User: How can a nanobody grip a site where greasy side chains lie among polar and charged groups that are costly to strip of water? The target is a thioredoxin from Marinifilaceae.

Target: MKRPAILLLLSLIIGNISAQNQTKEDSRIKMNILYGQITLDAFDMDICSPWYTPEHDSYLPDTTILKELREQNLTDISILLIIGSWCHDSHREVPRFIKILEEINFPFDQLNMNALDSGKSSPDFDAKANKVTNVPTAVIYRNSKEIGRIIESPKKTLEKDLLLIISKN

Starting nanobody: EVQLVESGGGLVQPGGSLTLSCAASGSTFSRYAMAWYRQAPGKKRELVAGIHTDGDTSYMDSVKGRFTISRDNAKNSVYLQMNSLRAEDTAVYYCAASIFSPFVPKYWGQGTLVTVSS

Folding the sequences together gives this model.
Amino acid sequence: MKRPAILLLLSLIIGNISAQNQTKEDSRIKMNILYGQITLDAFDMDICSPWYTPEHDSYLPDTTILKELREQNLTDISILLIIGSWCHDSHREVPRFIKILEEINFPFDQLNMNALDSGKSSPDFDAKANKVTNVPTAVIYRNSKEIGRIIESPKKTLEKDLLLIISKN
Amino acid sequence: EVQLVESGGGLVQPGGSLTLSCAASGSTFSRYAMAWYRQAPGKKRELVAGIHTDGDTSYMDSVKGRFTISRDNAKNSVYLQMNSLRAEDTAVYYCAASIFSPFVPKYWGQGTLVTVSS
């Protein structure tokens, strides 16, 4: 009992360290979903790998566009990727987008991902403040200034849309 | 990489003022959006104020008109001027830096305690 204040302070600090790759049962859709901040490891989890792995492995990005993307200065590009693990559009686009990022050697310490419940909320990401209303949404920044978005699905292809955003800004 | 060190926390009476400082070390400070967050015991860490690279600011509603965030890129520093302090402002205050936006922090300081107590 001589250290209750120290343990309380340590517990408070630990409790504020972001929990990653968490799941919950979504009460609206009665499914287990990803909820909050995630890393690429989340896609190996049983609730994700059945939709993630086949789509990731089968997608063939346009190799000419990949070459042009590799020629861009990516060191000051950062990407916020907001997904719904329950969402069919996310099941299609997220694995494809990650494959593109892998193929262009995107620095993954400049990627942040968050998973929303079916009501579009998260325990550690404010979707309203970031003007995210649909999933998946990729927000592209240069030097912490937003330069473009890819919302739900690309206008052309993910790699073409990404190249347009990065090359014109 | 950026490292952030907060200072200026302490004990202050209700209605008083306090200035928090955050010194950043590392290259290219001017490329980061900056923010102050706070966490009271038993509560979630919350955004208090943010400042973008272009100088645009945002504030939580309960601090508007009382708190002012500013940055000095030449000194690699961000500040929070806190006026008209209230007991509910008691918290650990954290400086944060982002390569995204003030709402999506990437780097954190260790925090500085502000106690508002009579």

Expert: It has to cover the nonpolar surface while leaving polar groups a partner or access to water. All structures and outcomes here are computed, and no affinity is measured. Residues are numbered sequentially along each chain, not by an antibody scheme.

User: What does swapping arginine 31 to tyrosine in CDR1 do?

Expert: Predicted affinity falls sharply. Arg31 lies against the target's Asn143 and hydrogen-bonds to it, while its backbone bonds to target Ser144. The tyrosine variant has no reliable pose, so it is only a guess that a rigid ring cannot replace arginine's flexible reach. The start remains the working design, the baseline for comparison.

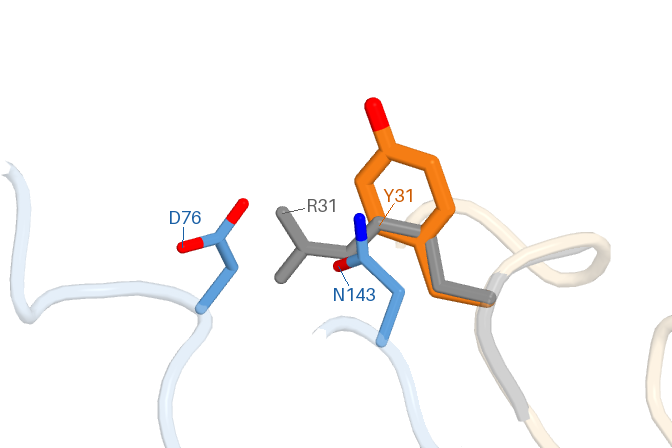
Arginine 31 to tyrosine, overlaid on the earlier pose near Asp76 and Asn143, with the old side chain gray, the new one orange and target residues blue. Each close-up shows one of several predicted models, with close polar atoms joined by dashes; the description keeps to bonds found in a majority of the models.

User: And serine 98 to arginine, in CDR3?

Expert: This also brings a steep fall in predicted affinity. Ser98 only grazes target Ser144, and the variant cannot be placed with confidence. There may be too little room for a long, charged side chain.

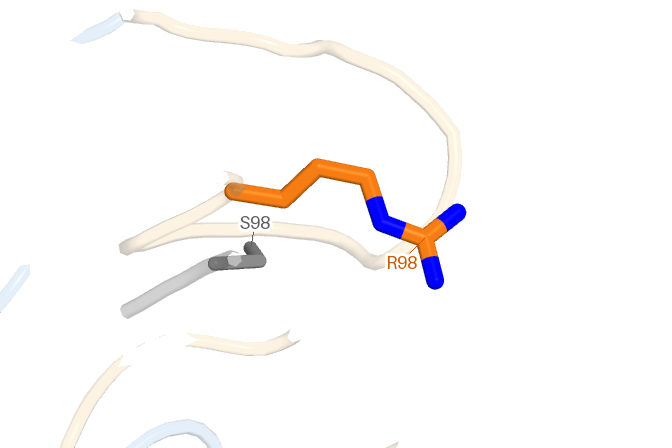
Serine 98 to arginine, with no target residue close enough to draw.

User: What about lysine 106 to asparagine, also in CDR3?

Expert: Predicted affinity rises, and the swap enters the working design. Lys106 donates a hydrogen bond to the backbone of target Asp109, whereas asparagine makes no lasting contact. The contacts do not explain the gain.

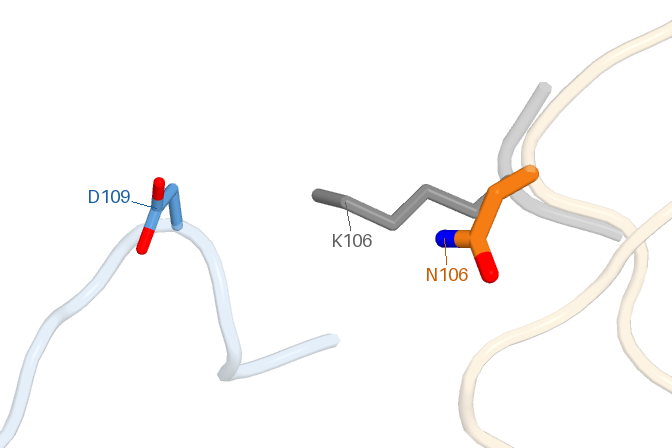
Lysine 106 to asparagine, with target Asp109.

User: How does isoleucine 99 to asparagine fare in that loop?

Expert: It sends predicted affinity far down. Ile99 rests against target Ser78 and Gln110, and its backbone hydrogen-bonds to that serine. With asparagine no dependable pose emerges, perhaps because a small polar amide cannot supply the same packing.

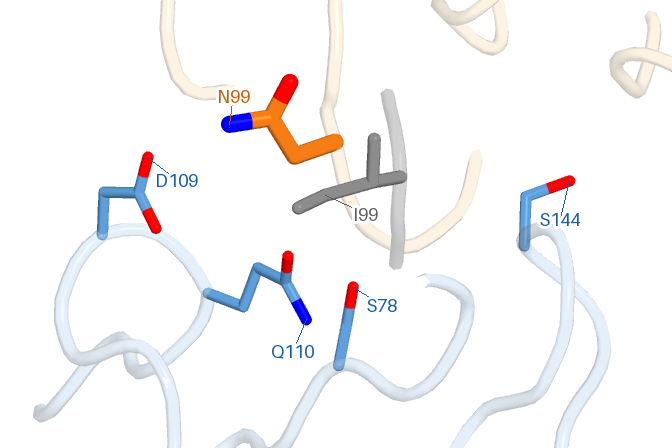
Isoleucine 99 to asparagine, among target Ser78, Asp109, Gln110 and Ser144.

User: In CDR2, what comes of threonine 53 to glutamate?

Expert: Predicted affinity falls a long way, so threonine stays. Thr53 hydrogen-bonds to the backbone of target Asn143, while glutamate merely leans on that residue. The lost bond, the added length or the charge could be responsible, and this trial cannot separate them.

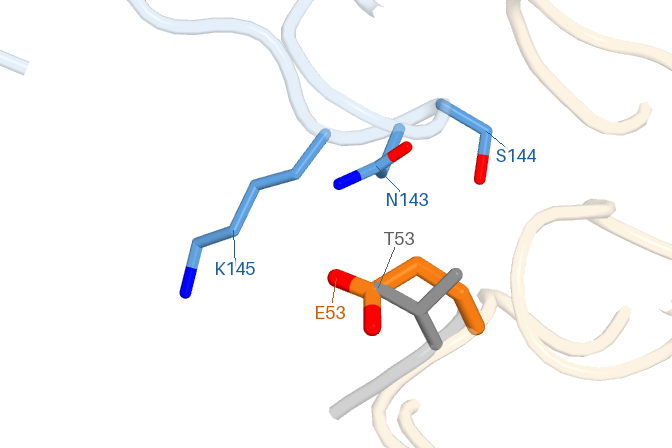
Threonine 53 to glutamate, beside target Asn143, Ser144 and Lys145.

User: And phenylalanine 100 to valine, in CDR3?

Expert: Here predicted affinity rises, and Val100 joins Asn106 in the working design. The phenylalanine ring touches target Ser78, Ile79, Gln110, Asn112 and Tyr141. Valine sits against target Ser78, Leu80 and Tyr141, and the nanobody shifts.

In CDR1, Arg31 stops packing against target Asn143, and both Arg31 and Ala33 lose their backbone bonds to target Ser144. In exchange, CDR2's His52 hydrogen-bonds to that serine's backbone and side chain and lies against target Lys145. The smaller residue may permit a seating that engages CDR2 better.

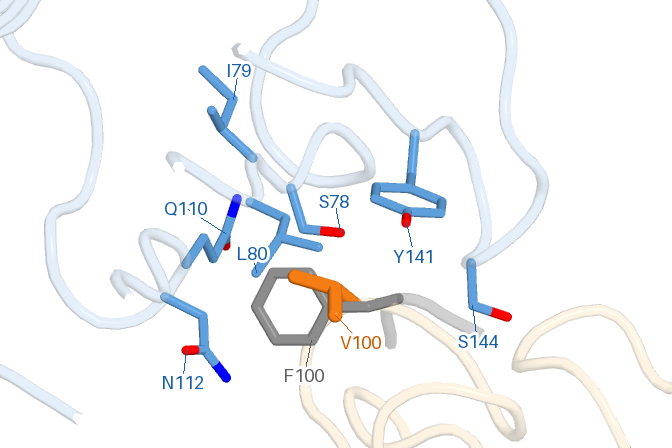
Phenylalanine 100 to valine, with target residues including Ser78, Ile79, Leu80 and Tyr141.

User: Further along CDR3, what does phenylalanine 103 to leucine do?

Expert: It raises predicted affinity and is carried forward. In the working design, Phe103 only brushes Asn130, on a target helix. Leu103 bonds to that residue through its backbone, and the binder's Ile99 gains contact with target Asn112. Since the new bond uses the main chain, leucine probably helps by letting the loop settle.

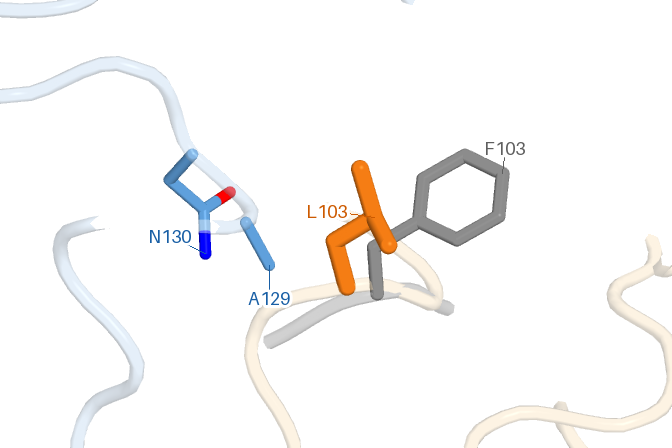
Phenylalanine 103 to leucine, near target Ala129 and Asn130.

User: And leucine 103 to tryptophan?

Expert: Predicted affinity falls, so leucine stays. The backbone bond to target Asn130 gives way to a glancing touch. Both aromatic residues miss this bond, which suggests that bulky rings hold the loop away from the helix.

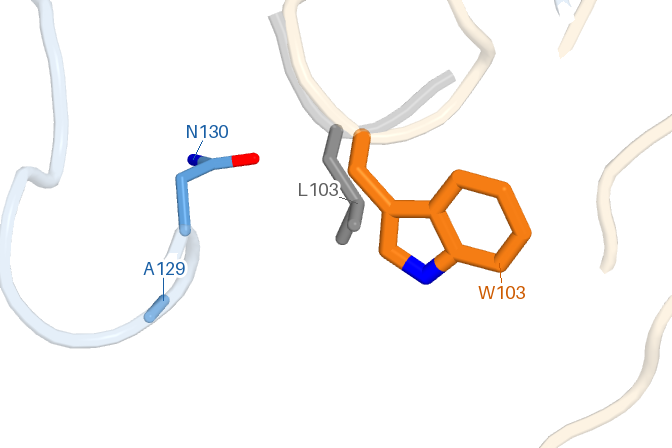
Leucine 103 to tryptophan, near target Ala129 and Asn130.

User: What happens with valine 100 to glycine?

Expert: A large fall in predicted affinity follows. Val100 now nestles against target Ser78, Ile79 and Tyr141, whereas glycine scarcely reaches target Ser78, Tyr141 and Ser144. The binder also loses the bonds from Thr53 to target Asn143 and from Leu103 to target Asn130, though its Asn106 gains one to target Asn112. This position seems to need some nonpolar bulk, but less than phenylalanine brings. Glycine may also loosen the loop.

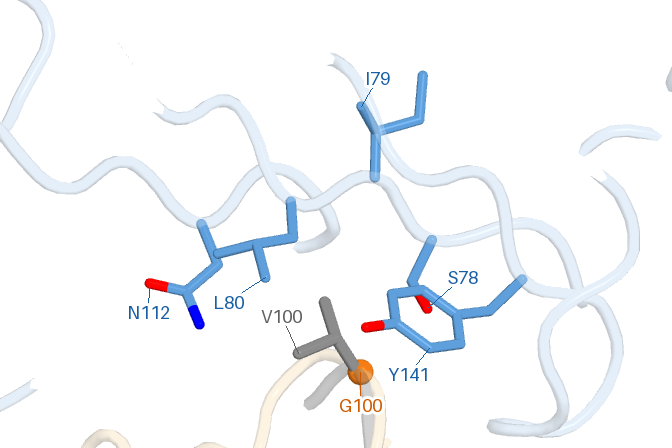
Valine 100 to glycine, among target Ser78, Ile79, Leu80, Asn112 and Tyr141.

User: How about methionine 34 to phenylalanine, in CDR1?

Expert: Predicted affinity holds about level, and methionine is retained. Neither side chain keeps contact with the target. A bond from binder Asn106 to target Asn112 appears here too, without evident benefit.

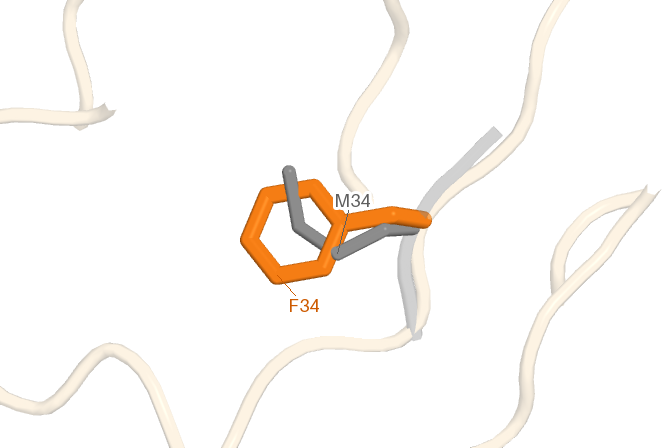
Methionine 34 to phenylalanine, with no target residue near enough to show.

User: And next door, alanine 33 to glycine?

Expert: That swap lowers predicted affinity greatly. Either residue only skims target Ser144, but farther off, the binder's Ile99 loses contact with target Asn112 and its Leu103 loses the bond to target Asn130. Binder Asn106 again bonds to target Asn112. Alanine's methyl group may support the arrangement of the loops, with effects that reach CDR3.

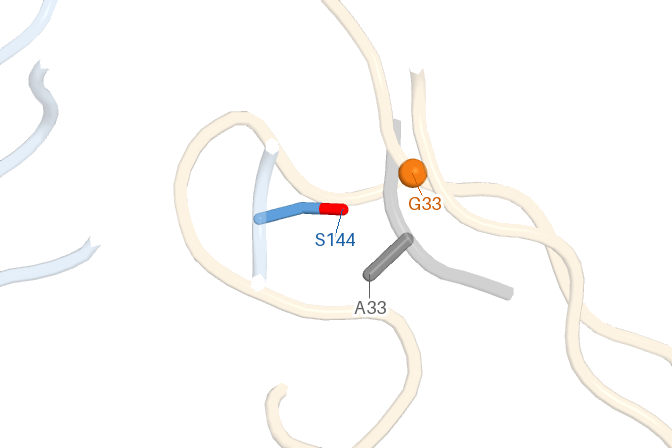
Alanine 33 to glycine, beside target Ser144.

User: Back in CDR3, what of isoleucine 99 to leucine?

Expert: Predicted affinity falls. Leucine keeps the backbone bond to target Ser78 but gives up isoleucine's packing against target Gln110 and Asn112. The two are isomers, so shape is the likely cause: isoleucine branches closer to the backbone.

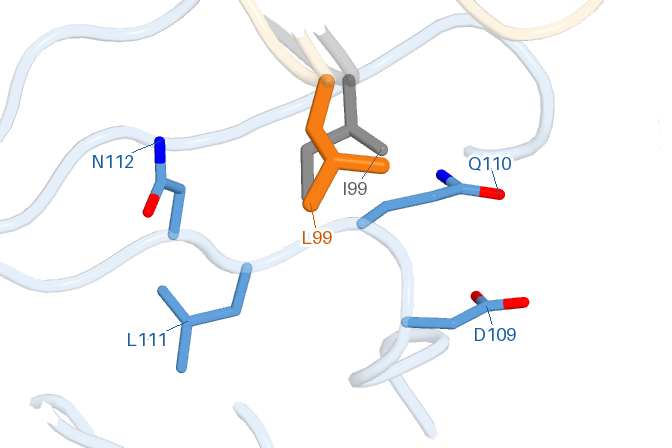
Isoleucine 99 to leucine, with target Asp109, Gln110, Leu111 and Asn112.

User: And isoleucine 99 to glutamine?

Expert: Again predicted affinity falls, leaving isoleucine in place. Glutamine retains the bond to target Ser78 and adds hydrogen bonds to the target's Asn112 and Asp109 backbone, but the packing is lost. These bonds may do little more than replace bonds to water.

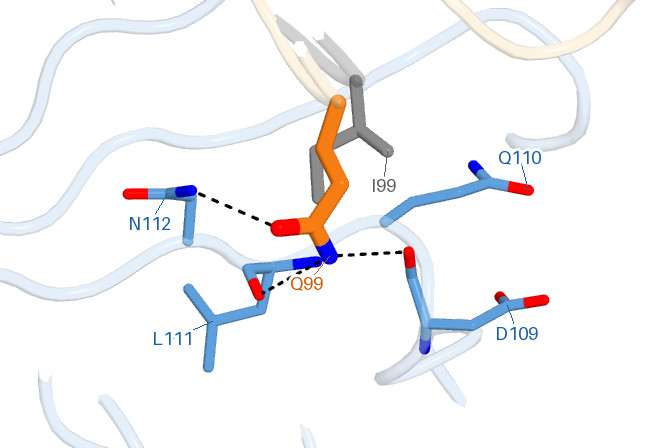
Isoleucine 99 to glutamine, with target Asp109, Gln110, Leu111 and Asn112.

User: What does threonine 53 to valine do in CDR2?

Expert: It leaves predicted affinity essentially unchanged, and the working design keeps threonine. Valine preserves the backbone bond to target Ser144 and trades the hydrogen bond to target Asn143 for packing, while binder Asp54 loses touch with that asparagine. The hydroxyl thus looks dispensable, which points to charge or length as glutamate's problem.

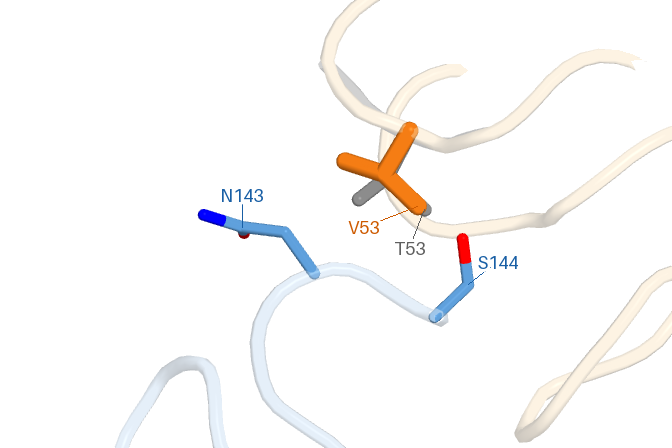
Threonine 53 to valine, beside target Asn143 and Ser144.

User: And serine 101 to threonine, in CDR3?

Expert: Predicted affinity stays much the same, so the swap is not kept. Both residues rest on target Tyr141. Threonine adds a hydrogen bond to the backbone of target Ser144, and binder Leu103 gains packing against target Asn130. Why these contacts bring no clear gain is not evident.

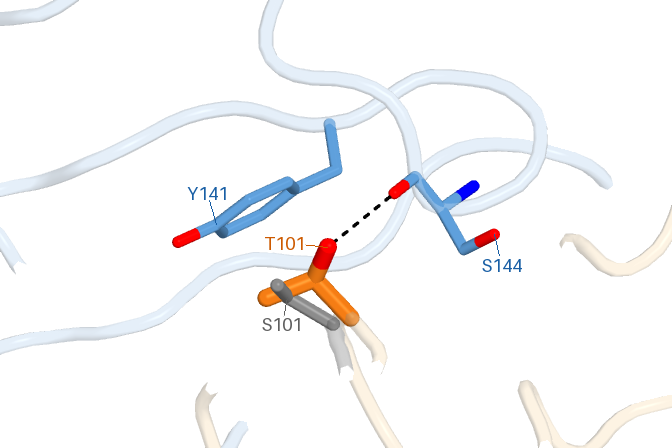
Serine 101 to threonine, near target Tyr141 and Ser144.

User: Which design ranks highest overall?

Expert: The one combining lysine 106 to asparagine, phenylalanine 100 to valine and phenylalanine 103 to leucine. Its predicted affinity is far above the start's, and its interface is modelled with confidence.

Its sequence: EVQLVESGGGLVQPGGSLTLSCAASGSTFSRYAMAWYRQAPGKKRELVAGIHTDGDTSYMDSVKGRFTISRDNAKNSVYLQMNSLRAEDTAVYYCAASIVSPLVPNYWGQGTLVTVSS

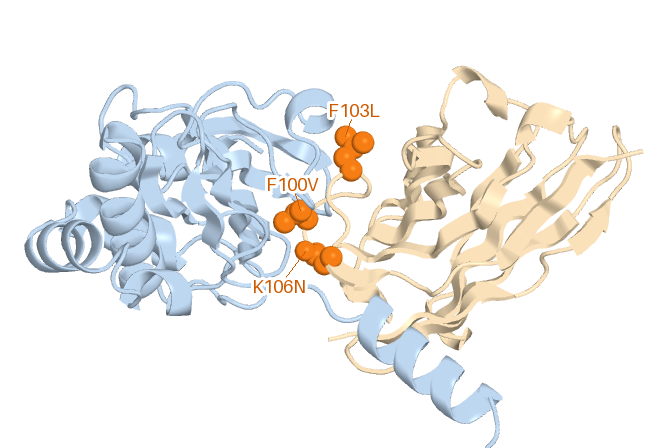
The whole complex, with the target pale blue, the binder pale orange and side chains that differ from the start as orange spheres.

User: What does this target want from a binder?

Expert: The predictions favor aliphatic CDR3 side chains that fit closely. These are Ile99 against target Gln110 and Asn112, Val100 against target Ser78, Ile79 and Tyr141, and Leu103 with its backbone bonded to target Asn130. Serine or threonine suits binder position 101, threonine or valine suits 53, and asparagine outranks lysine at 106.

Other modelled contacts come from binder residues that no trial varies. Val104 covers target Leu80 and Phe125, His52 bonds to target Ser144, and Asp54 and Asp56 form salt bridges with target Lys145. The framework's Lys44 pairs with target Asp126.

In the binder, the predictions disfavor aromatic rings at 100 and 103, glycine at 33 or 100, tyrosine at 31, glutamate at 53 and arginine at 98. At 99 they favor isoleucine's shape over leucine or a polar amide, even one that adds hydrogen bonds.